The target was a polymerase beta nucleotidyltransferase domain-containing protein.

Target sequence: MHLSEECKKKIVDFLREKFKPKFIYLFGSFAKGEGREDSDIDLAIYTDEVIGPYDLFLAANLLSFEVKRDVQIVHLKDTTTVFAAQIVGTREVLYCEDEQQMAYYNIRALKDYAKLNEERKMILDAIERDGKIYG

Starting nanobody, numbered sequentially along the chain: QVQLVESGGGLVQAGGSLRLSCAASGIIFSDYSMAWYRQDPGKQRALVARIFTEDLALYDDSVKGRFTISRDNAKNTVHLQMNSLKPEDTAVYYCNANHFLTRVKYWGQGTQVTVSS

Structure prediction before any mutation:
């Protein structure tokens, strides 16, 4: 299943008021149209502001009561290289006020992931060339 | 090893009260928000109430004014005081712990609450 447009509007309005994000992604099962009754709503936000350790978690819980479904929220500046690439690769854009900054973020996330894979390839190629276990 | 053990469920007549308890072990209790979820037959677990600190709790609209969640950090326990119970409150109630930073979740085994008319 997909999220309703009413649900998406509630999410966007809440997050804009709370964090003033530059953009918001939906990812995970609902972004793929594969949501179930027990699926979480997976959200990612980007802002230049510092978000305190409780604020994001509290916001996710407040939103969960409003939409009657567990919500997870990640800050895109705090994600790992692999997770950021997964989010970008499966995203549905719910809100964007700065198209250039969003495009820059997406390109950077995918470039960092590609660089990680090149580093792994160089290690694997060196092992095959030498025929030895490093360590 | 992390354990959440619920108690206090049972059979009660409509209009009555129950107090659910959950004892936590194997965690640093103050690092977790604590919650009660309910599961109706054939449905998914639904959040009933969550407590962050002794002074900050959130409730589903259907239970506001009737249920009170509380925590005792010294005893590593969370409670749900359930007043003015209705037959529609009948469900299995689960204790949940969710870490403020890592978001790791733990679940109890559940305790049955049955409200008869």
């Amino acid at each position: 299943m997909h999220l309703s447009e009413e649900c998406k509007k509630k999410i966007v309005d809440f997050l804009r008021e709370k964090f003033k994000p530059k953009f918001i992604y939906l990812f995970g099962s609902f972004a793929k149209g594969e949501g179930r009754e027990d699926s979480d709503i997976d959200l990612a936000i980007y802002t230049d502001e510092v978000i305190g350790p409780y604020d994001l978690f509290l916001a996710a819980n407040l939103l969960s009561f409003e939409v009657k479904r567990d919500v997870q929220i990640v800050h895109l500046k705090d994600t790992t290289t692999v997770f950021a690439a997964q989010i970008v690769g499966t995203r549905e854009v719910l809100y964007c006020e700065d198209e250039q900054q969003m495009a820059y973020y997406n390109i950077r996330a995918l470039k960092d992931y590609a660089k990680l894979n090149e580093e792994r390839k160089m290690i694997l190629d060196a092992i095959e060339r030498d025929g030895k276990i490093y360590g | 090893q992390v354990q959440l053990v619920e108690s206090g469920g049972g059979l009660v007549q409509a209009g009555g009260s129950l107090r659910l308890s959950c004892a936590a072990s194997g965690i640093i209790f103050s690092d977790y928000s604590m919650a009660w979820y309910r599961q109706d037959p054939g449905k998914q677990r639904a959040l009933v109430a969550r407590i962050f600190t002794e002074d900050l709790a959130l409730y589903d609209d259907s239970v506001k004014g009737r249920f009170t969640i509380s925590r005792d950090n010294a005893k590593n326990t969370v409670h749900l005081q359930m007043n003015s119970l209705k037959p529609e409150d009948t469900a299995v109630y689960y204790c949940n712990a969710n870490h403020f930073l890592t978001r790791v979740k733990y679940w109890g085994q559940g305790t049955q609450v049955t409200v008869s008319s």

All structures and changes in binding described here were computed, and none was tested by experiment.

The first variant carried Lys105Asn in the binder's CDR3 and was predicted to impair binding. Lys105 had formed salt bridges with target Asp40 and Asp70, whereas the variant could not be placed reliably on the target. A short, neutral amide probably could not replace a long, positive side chain between two carboxylates. The starting design remained the running best.

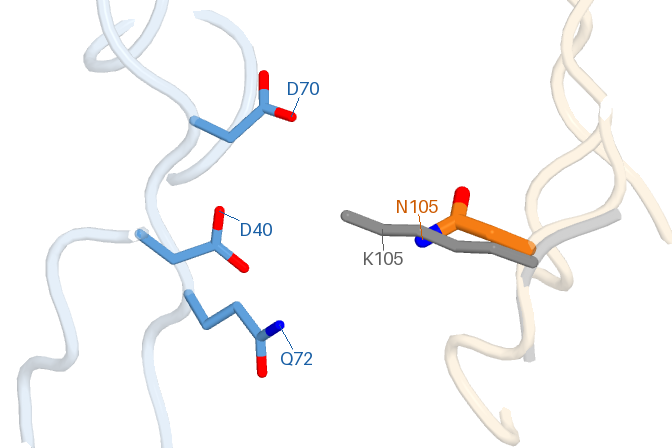
Lys105Asn is shown with the old side chain in gray, the new one in orange, and target Asp40, Asp70 and Gln72 in blue. Only one of the repeated predictions is pictured each time, with dashes for its possible hydrogen bonds; a bond that most other predictions lack is treated as absent in the text.

With Arg50Lys in CDR2 and Phe100Asn in CDR3, computed binding went down. Arg50 had hydrogen-bonded to target Asn61, and Phe100 had rested against target Tyr54 and Phe57. No dependable complex emerged for the variant. Lysine kept the charge but lacked arginine's flat array of hydrogen-bond donors, and asparagine gave up an aromatic surface, so either edit could have been responsible.

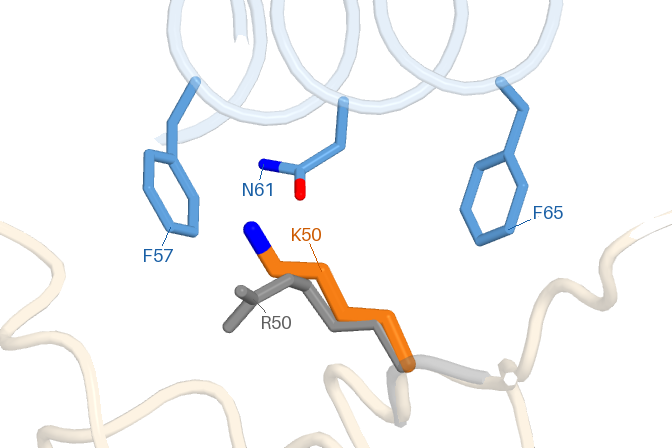
Arg50Lys is shown near target Phe57, Asn61 and Phe65, with the variant overlaid on the earlier design's pose.

Ser33Asp, in CDR1, was inferior to the starting design by the score. The small serine had sat against target Phe57, and the binder's position became uncertain after the edit. A plausible cause was the cost of stripping water from a carboxylate beside a nonpolar ring.

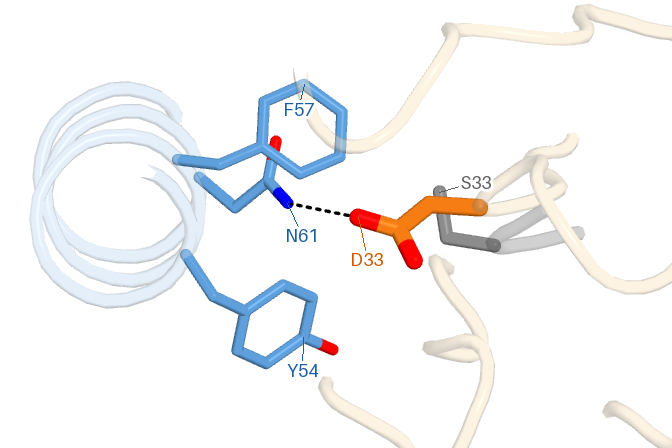
Ser33Asp is shown beside target Tyr54, Phe57 and Asn61.

Predicted binding was reduced by Leu58Asn in CDR2. The binder's leucine had lain across Asn61, Leu62 and Phe65 on a target helix. The variant had no trustworthy placement, but a polar amide was probably a poor partner for this largely hydrophobic patch, and the edit was dropped.

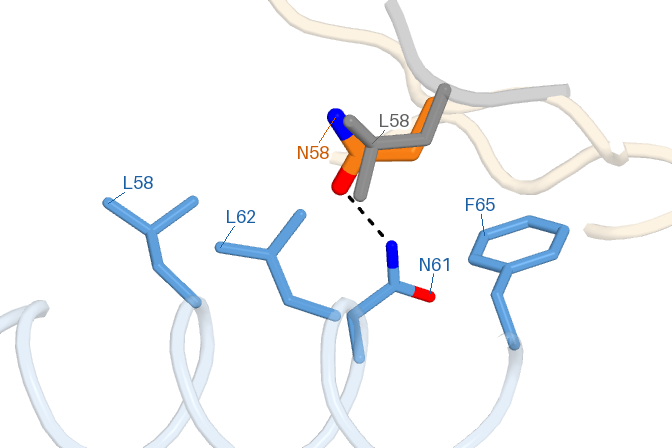
The binder's Leu58Asn is shown with target Leu58, Asn61, Leu62 and Phe65.

Tyr59Phe in CDR2 and Asn98Gln in CDR3 were together predicted to improve binding greatly, and this variant became the running best. Binder residue 59 only grazed target Phe65 before and after, while residue 98 stayed against target Phe57. Glutamine's extra methylene may have fitted that ring better, but the unchanged partners did not explain so large a gain, and this variant alone could not separate the edits.

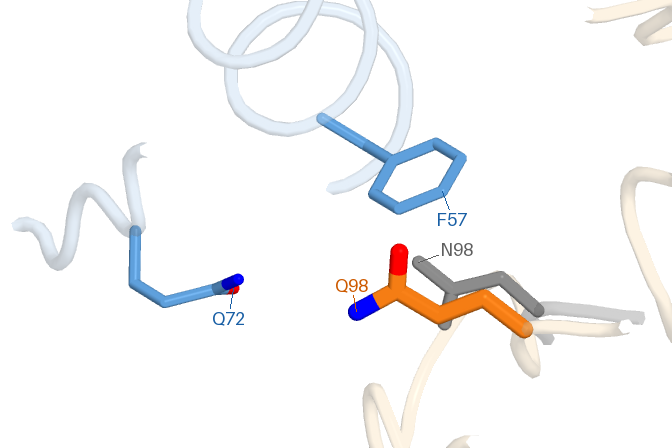
Asn98Gln is shown with target Phe57 and Gln72.

Computed binding went up with Glu54Asp in CDR2, and the edit was carried forward. The glutamate had made no lasting contact, whereas the aspartate lay against target Tyr54 and hydrogen-bonded to it. Binder Arg50 also gained packing against target Asn61. Since the charge was the same, the benefit probably came from geometry, with the shorter, less flexible side chain holding its carboxylate where the tyrosine could meet it.

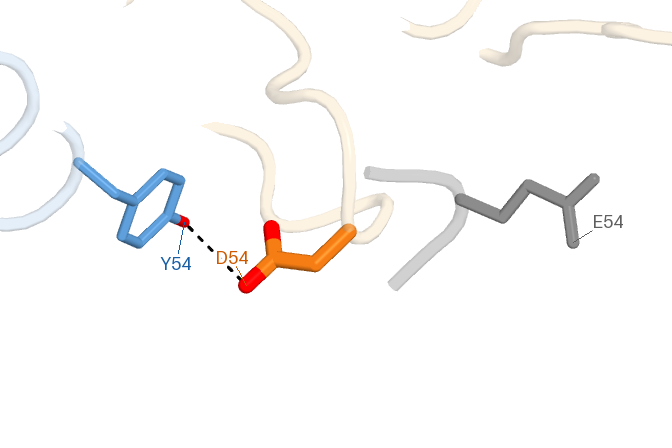
The binder's Glu54Asp is shown beside target Tyr54, with the old binder overlaid on the new pose.

The next variant combined Asp54Asn and Leu58Ile in CDR2 and was inferior to the running best by the score. Asn54 lost the hydrogen bond and packing with target Tyr54. Ile58 kept the leucine's three partners, and framework Gln44 gained a hydrogen bond to the backbone of target Lys68. The lost tyrosine contact suggested that the carboxylate mattered, although isoleucine's different branching could also have contributed.

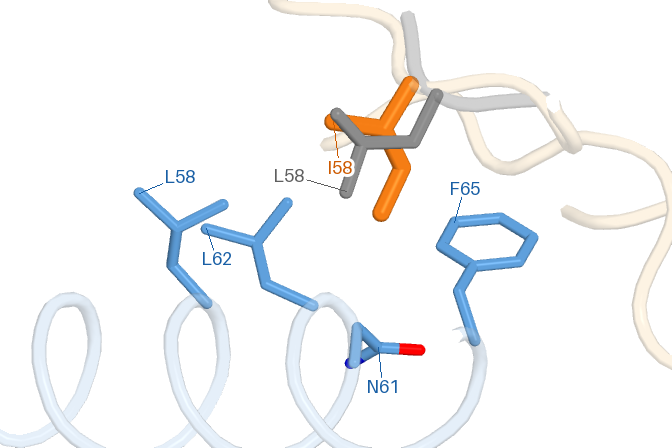
The binder's Leu58Ile is shown against target Leu58, Asn61, Leu62 and Phe65.

Pairing Ser33Ile in CDR1 with Leu56Ala in CDR2 sent computed binding sharply down. Ser33 had touched target Phe57, and binder Leu56 had covered target Leu58. The variant gave no reliable arrangement to inspect. Isoleucine may have crowded a space suited to serine, while alanine may have left the target's leucine uncovered.

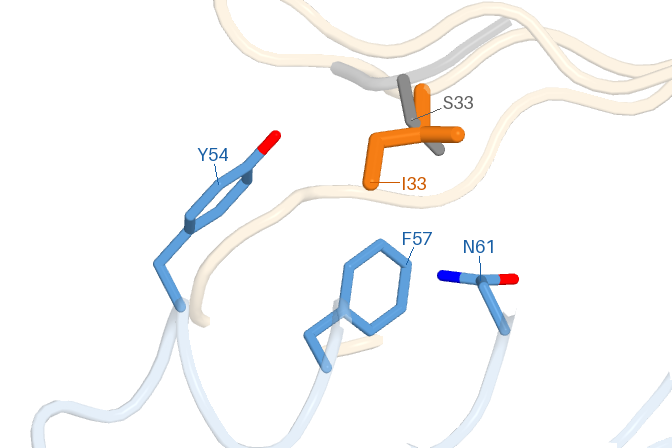
Ser33Ile is shown near target Tyr54, Phe57 and Asn61.

Phe100Tyr in CDR3 left predicted binding essentially unchanged, and the running best stayed as it was. Both rings lay against target Pro53, Tyr54 and Phe57. The aromatic surface appeared to do the work, with the added hydroxyl tolerated but finding no new partner.

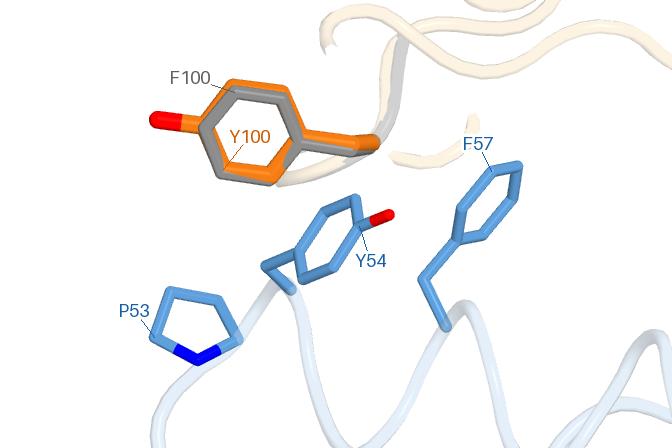
Phe100Tyr is shown with target Pro53, Tyr54 and Phe57.

The adjacent CDR2 edits Leu58Phe and Phe59Thr were predicted to impair binding severely. Phe58 still met target Leu62 and Phe65 but lost Asn61. Thr59, like the ring before it, only brushed target Phe65, with which binder Arg50 gained a contact. A rigid ring at 58 may have fitted the helix poorly, or losing the ring at 59 may have unsettled the binder locally. The modest contact changes did not account for the size of the drop.

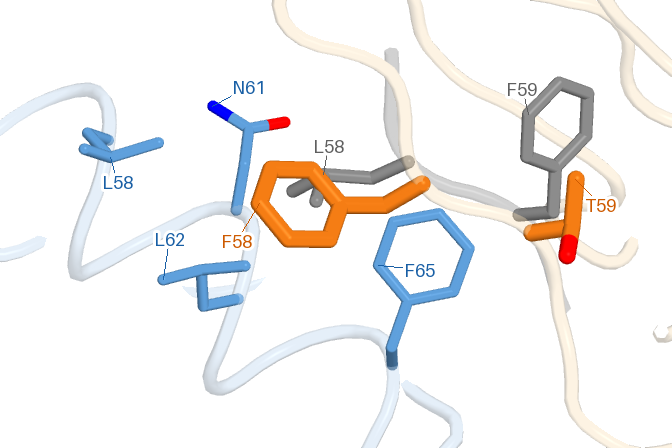
The binder's Leu58Phe and Phe59Thr are shown with target Leu58, Asn61, Leu62 and Phe65.

Phe59Tyr, which restored the starting residue, was about level with the running best by the score, so Phe59 stayed. Either ring made only glancing contact with target Phe65. Because the hydroxyl hardly mattered here, the large earlier gain from Tyr59Phe with Asn98Gln most likely belonged to the glutamine.

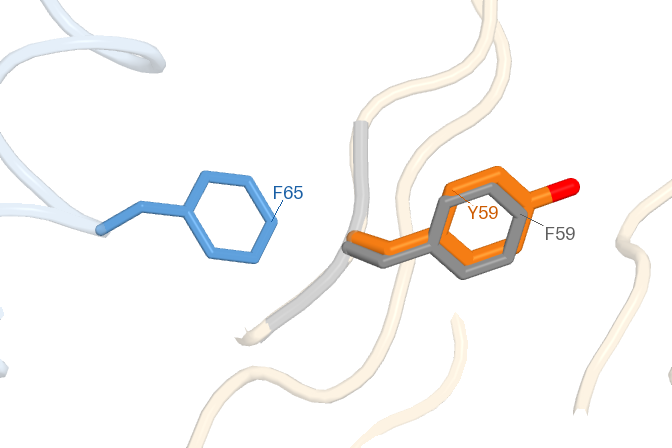
Phe59Tyr is shown beside target Phe65.

Predicted binding was reduced when Phe52Ile in CDR2 was combined with Gln98Tyr in CDR3. Ile52 kept contact with target Tyr54, Phe57, Leu58 and Asn61. Tyr98 stayed on target Phe57 and added a hydrogen bond to Gln72, and binder Thr53 reached target Tyr54. However, binder Asp54 lost its hydrogen bond to that tyrosine, and binder Arg50 and Leu56 lost their packing against target Asn61 and Leu58, respectively. Shrinking one side chain while enlarging another may have shifted CDR2, at a cost the new contacts did not repay.

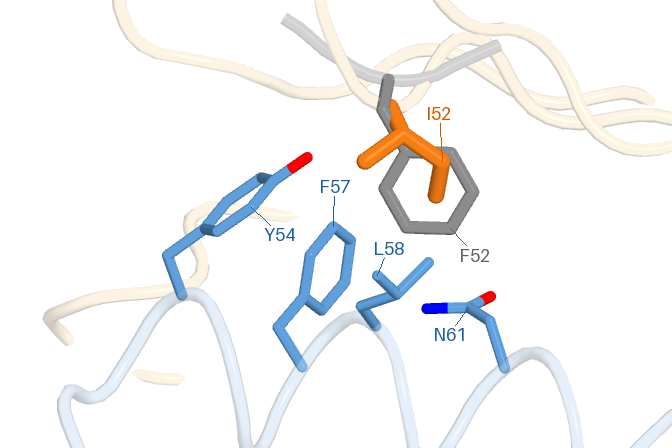
Phe52Ile is shown among target Tyr54, Phe57, Leu58 and Asn61.

A variant with Ser33Asn in CDR1 and Phe52Arg in CDR2 was far inferior by the score. Both original residues had touched target Phe57, and Phe52 had also met target Tyr54, Leu58 and Asn61. The modeling did not settle on a bound structure. Arginine probably put an unpaired charge into a mostly nonpolar site, and asparagine may have been too large for position 33.

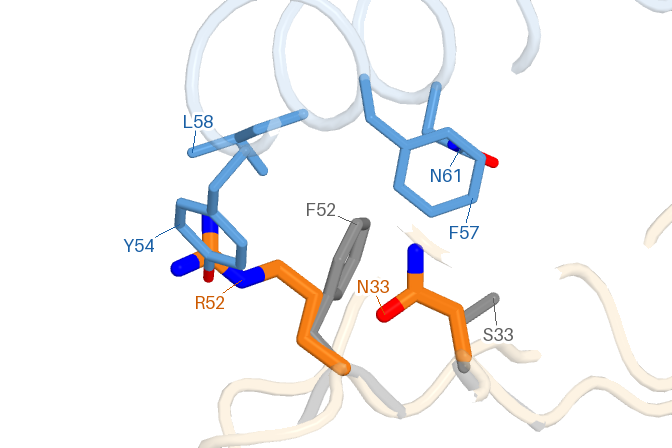
Phe52Arg and Ser33Asn are shown near target Tyr54, Phe57, Leu58 and Asn61, with the variant overlaid on the earlier design's pose.

With Phe100Tyr and Leu101Ala in CDR3, predicted binding was improved, and both edits entered the running best. Tyr100 kept its contacts with target Pro53, Tyr54 and Phe57, and Ala101 still touched Pro53, while binder Lys105 lost its salt bridge to target Asp70. Phe100Tyr alone had been neutral, which pointed to the alanine, at least alongside Tyr100. A methyl group may have sat more easily against the proline, though the contacts offered no clear explanation.

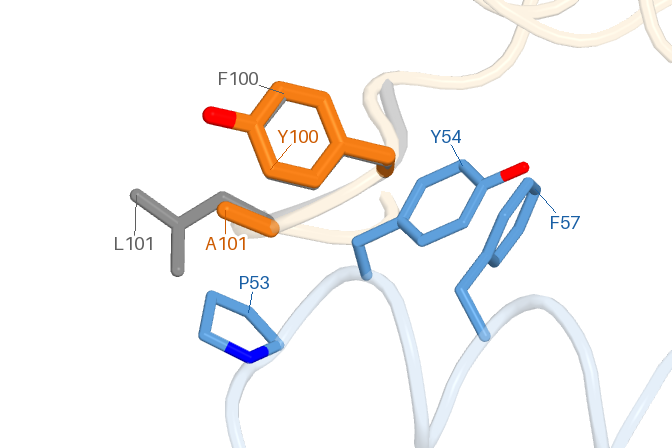
Phe100Tyr and Leu101Ala are shown with target Pro53, Tyr54 and Phe57.

Computed binding went down steeply with Phe52Leu and Leu58Ala in CDR2. Between them, the original side chains had covered the target helix from Tyr54 to Phe65, and without them the binder's placement was doubtful. Both replacements were nonpolar but smaller, suggesting that hydrophobic character was not enough without the bulk to fill this surface.

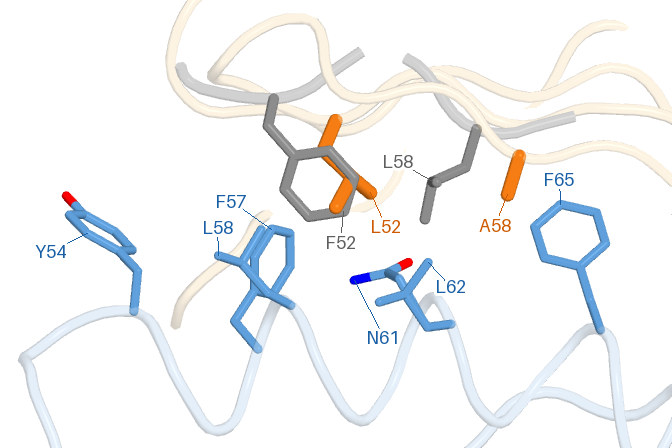
The binder's Phe52Leu and Leu58Ala are shown along target Tyr54, Phe57, Leu58, Asn61, Leu62 and Phe65.

Ser33Lys in CDR1 together with Phe52Tyr in CDR2 was predicted to impair binding greatly. The serine and phenylalanine had shared target Phe57, but no credible complex was obtained for their replacements. A long, charged lysine probably suited the serine's space poorly, and the tyrosine's hydroxyl may have been buried without a partner. Their contributions could not be told apart.

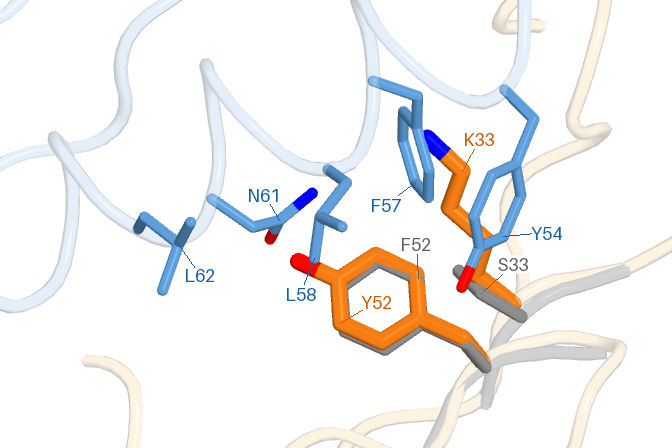
Phe52Tyr and Ser33Lys are shown near target Tyr54, Phe57, Leu58 and Asn61, with the variant overlaid on the earlier design's pose.

Met34Phe in CDR1 and Phe52Ile in CDR2 reduced predicted binding. Binder residue 34 had no stable target contact in either form. Ile52 held on to target Phe57 and Asn61 but lost Tyr54 and Leu58. Binder Asp54 also came away from target Tyr54, and Ala101 from target Pro53, while Gln98 gained a hydrogen bond to target Gln72 and Lys105 regained its salt bridge with target Asp70. The binder may have tilted away from the start of the helix, through either the smaller residue at 52 or added bulk within its own fold at 34.

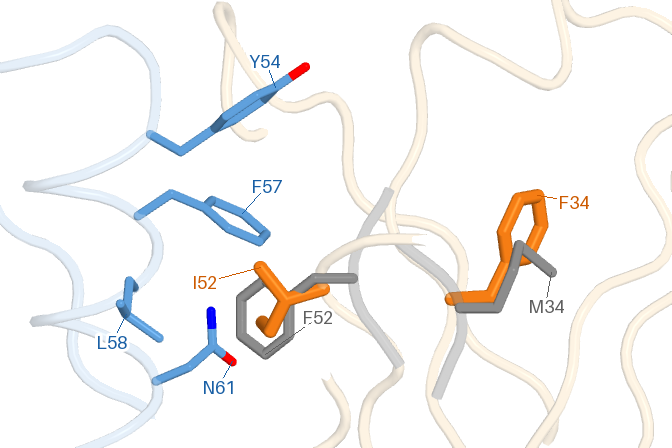
Phe52Ile and Met34Phe are shown with target Tyr54, Phe57, Leu58 and Asn61.

Arg50Leu in CDR2 with Arg103Glu in CDR3 was far inferior to the running best by the score. Both arginines had leaned on target Phe57, with Arg50 hydrogen-bonding to target Asn61 and Arg103 to the backbone of target Ile73. The variant could not be positioned with any certainty. Neither new side chain could donate those hydrogen bonds, and the glutamate may also have been repelled by the site's acidic residues.

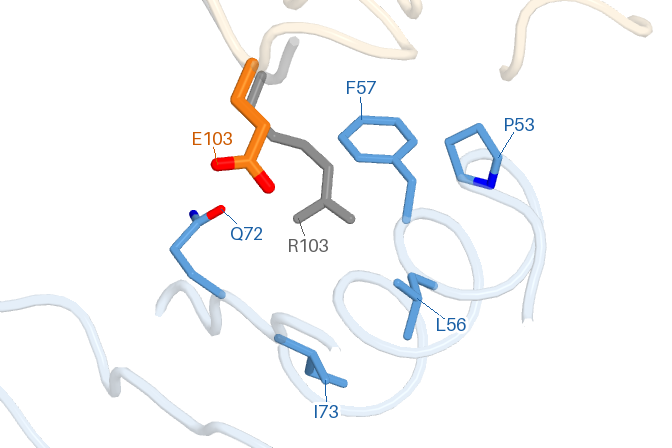
Arg103Glu is shown near target Pro53, Leu56, Phe57, Gln72 and Ile73, with the variant overlaid on the earlier design's pose.

The best design overall carried Glu54Asp, Tyr59Phe, Asn98Gln, Phe100Tyr and Leu101Ala. It was far superior to the starting design by the score, and its interface was modeled with confidence.

Final sequence: QVQLVESGGGLVQAGGSLRLSCAASGIIFSDYSMAWYRQDPGKQRALVARIFTDDLALFDDSVKGRFTISRDNAKNTVHLQMNSLKPEDTAVYYCNAQHYATRVKYWGQGTQVTVSS

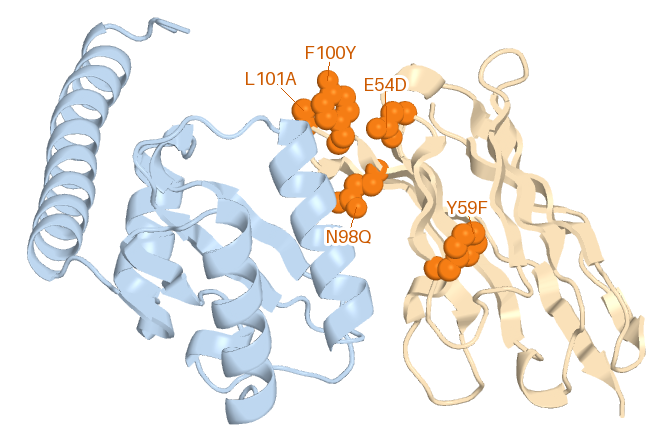
The whole final complex is shown with the target in pale blue, the binder in pale orange, and the side chains that differ from the start as orange spheres.

The predictions favored a binder that covered the target's helical face from Pro53 to Phe65 and surrounded its Phe57 with binder Ser33, Arg50, Phe52, Gln98, Arg103 and an aromatic residue at 100. Binder Leu56 covered target Leu58, and binder Leu58 and Leu47 extended the hydrophobic contact to target Phe65. Polar pairs completed the interface, joining binder Lys105, Tyr37 and Asp60 to target Asp40, Asp70 and Lys68, respectively. The predicted gains were best traced to side-chain length, with glutamine at binder position 98, aspartate at 54 and alanine at 101. Phenylalanine and tyrosine served about equally at 59 and 100.

The predictions disfavored aspartate at binder position 33 and asparagine at 58 or 105. More broadly, computed binding went down in every variant that enlarged Ser33 or replaced the binder's Arg50, Phe52, Leu58 or Arg103, although most of that evidence came from paired edits. New hydrogen bonds elsewhere did not rescue variants in which CDR2 lost contacts with the helix, so the modeled preference was for preserving that fit while making small adjustments around it.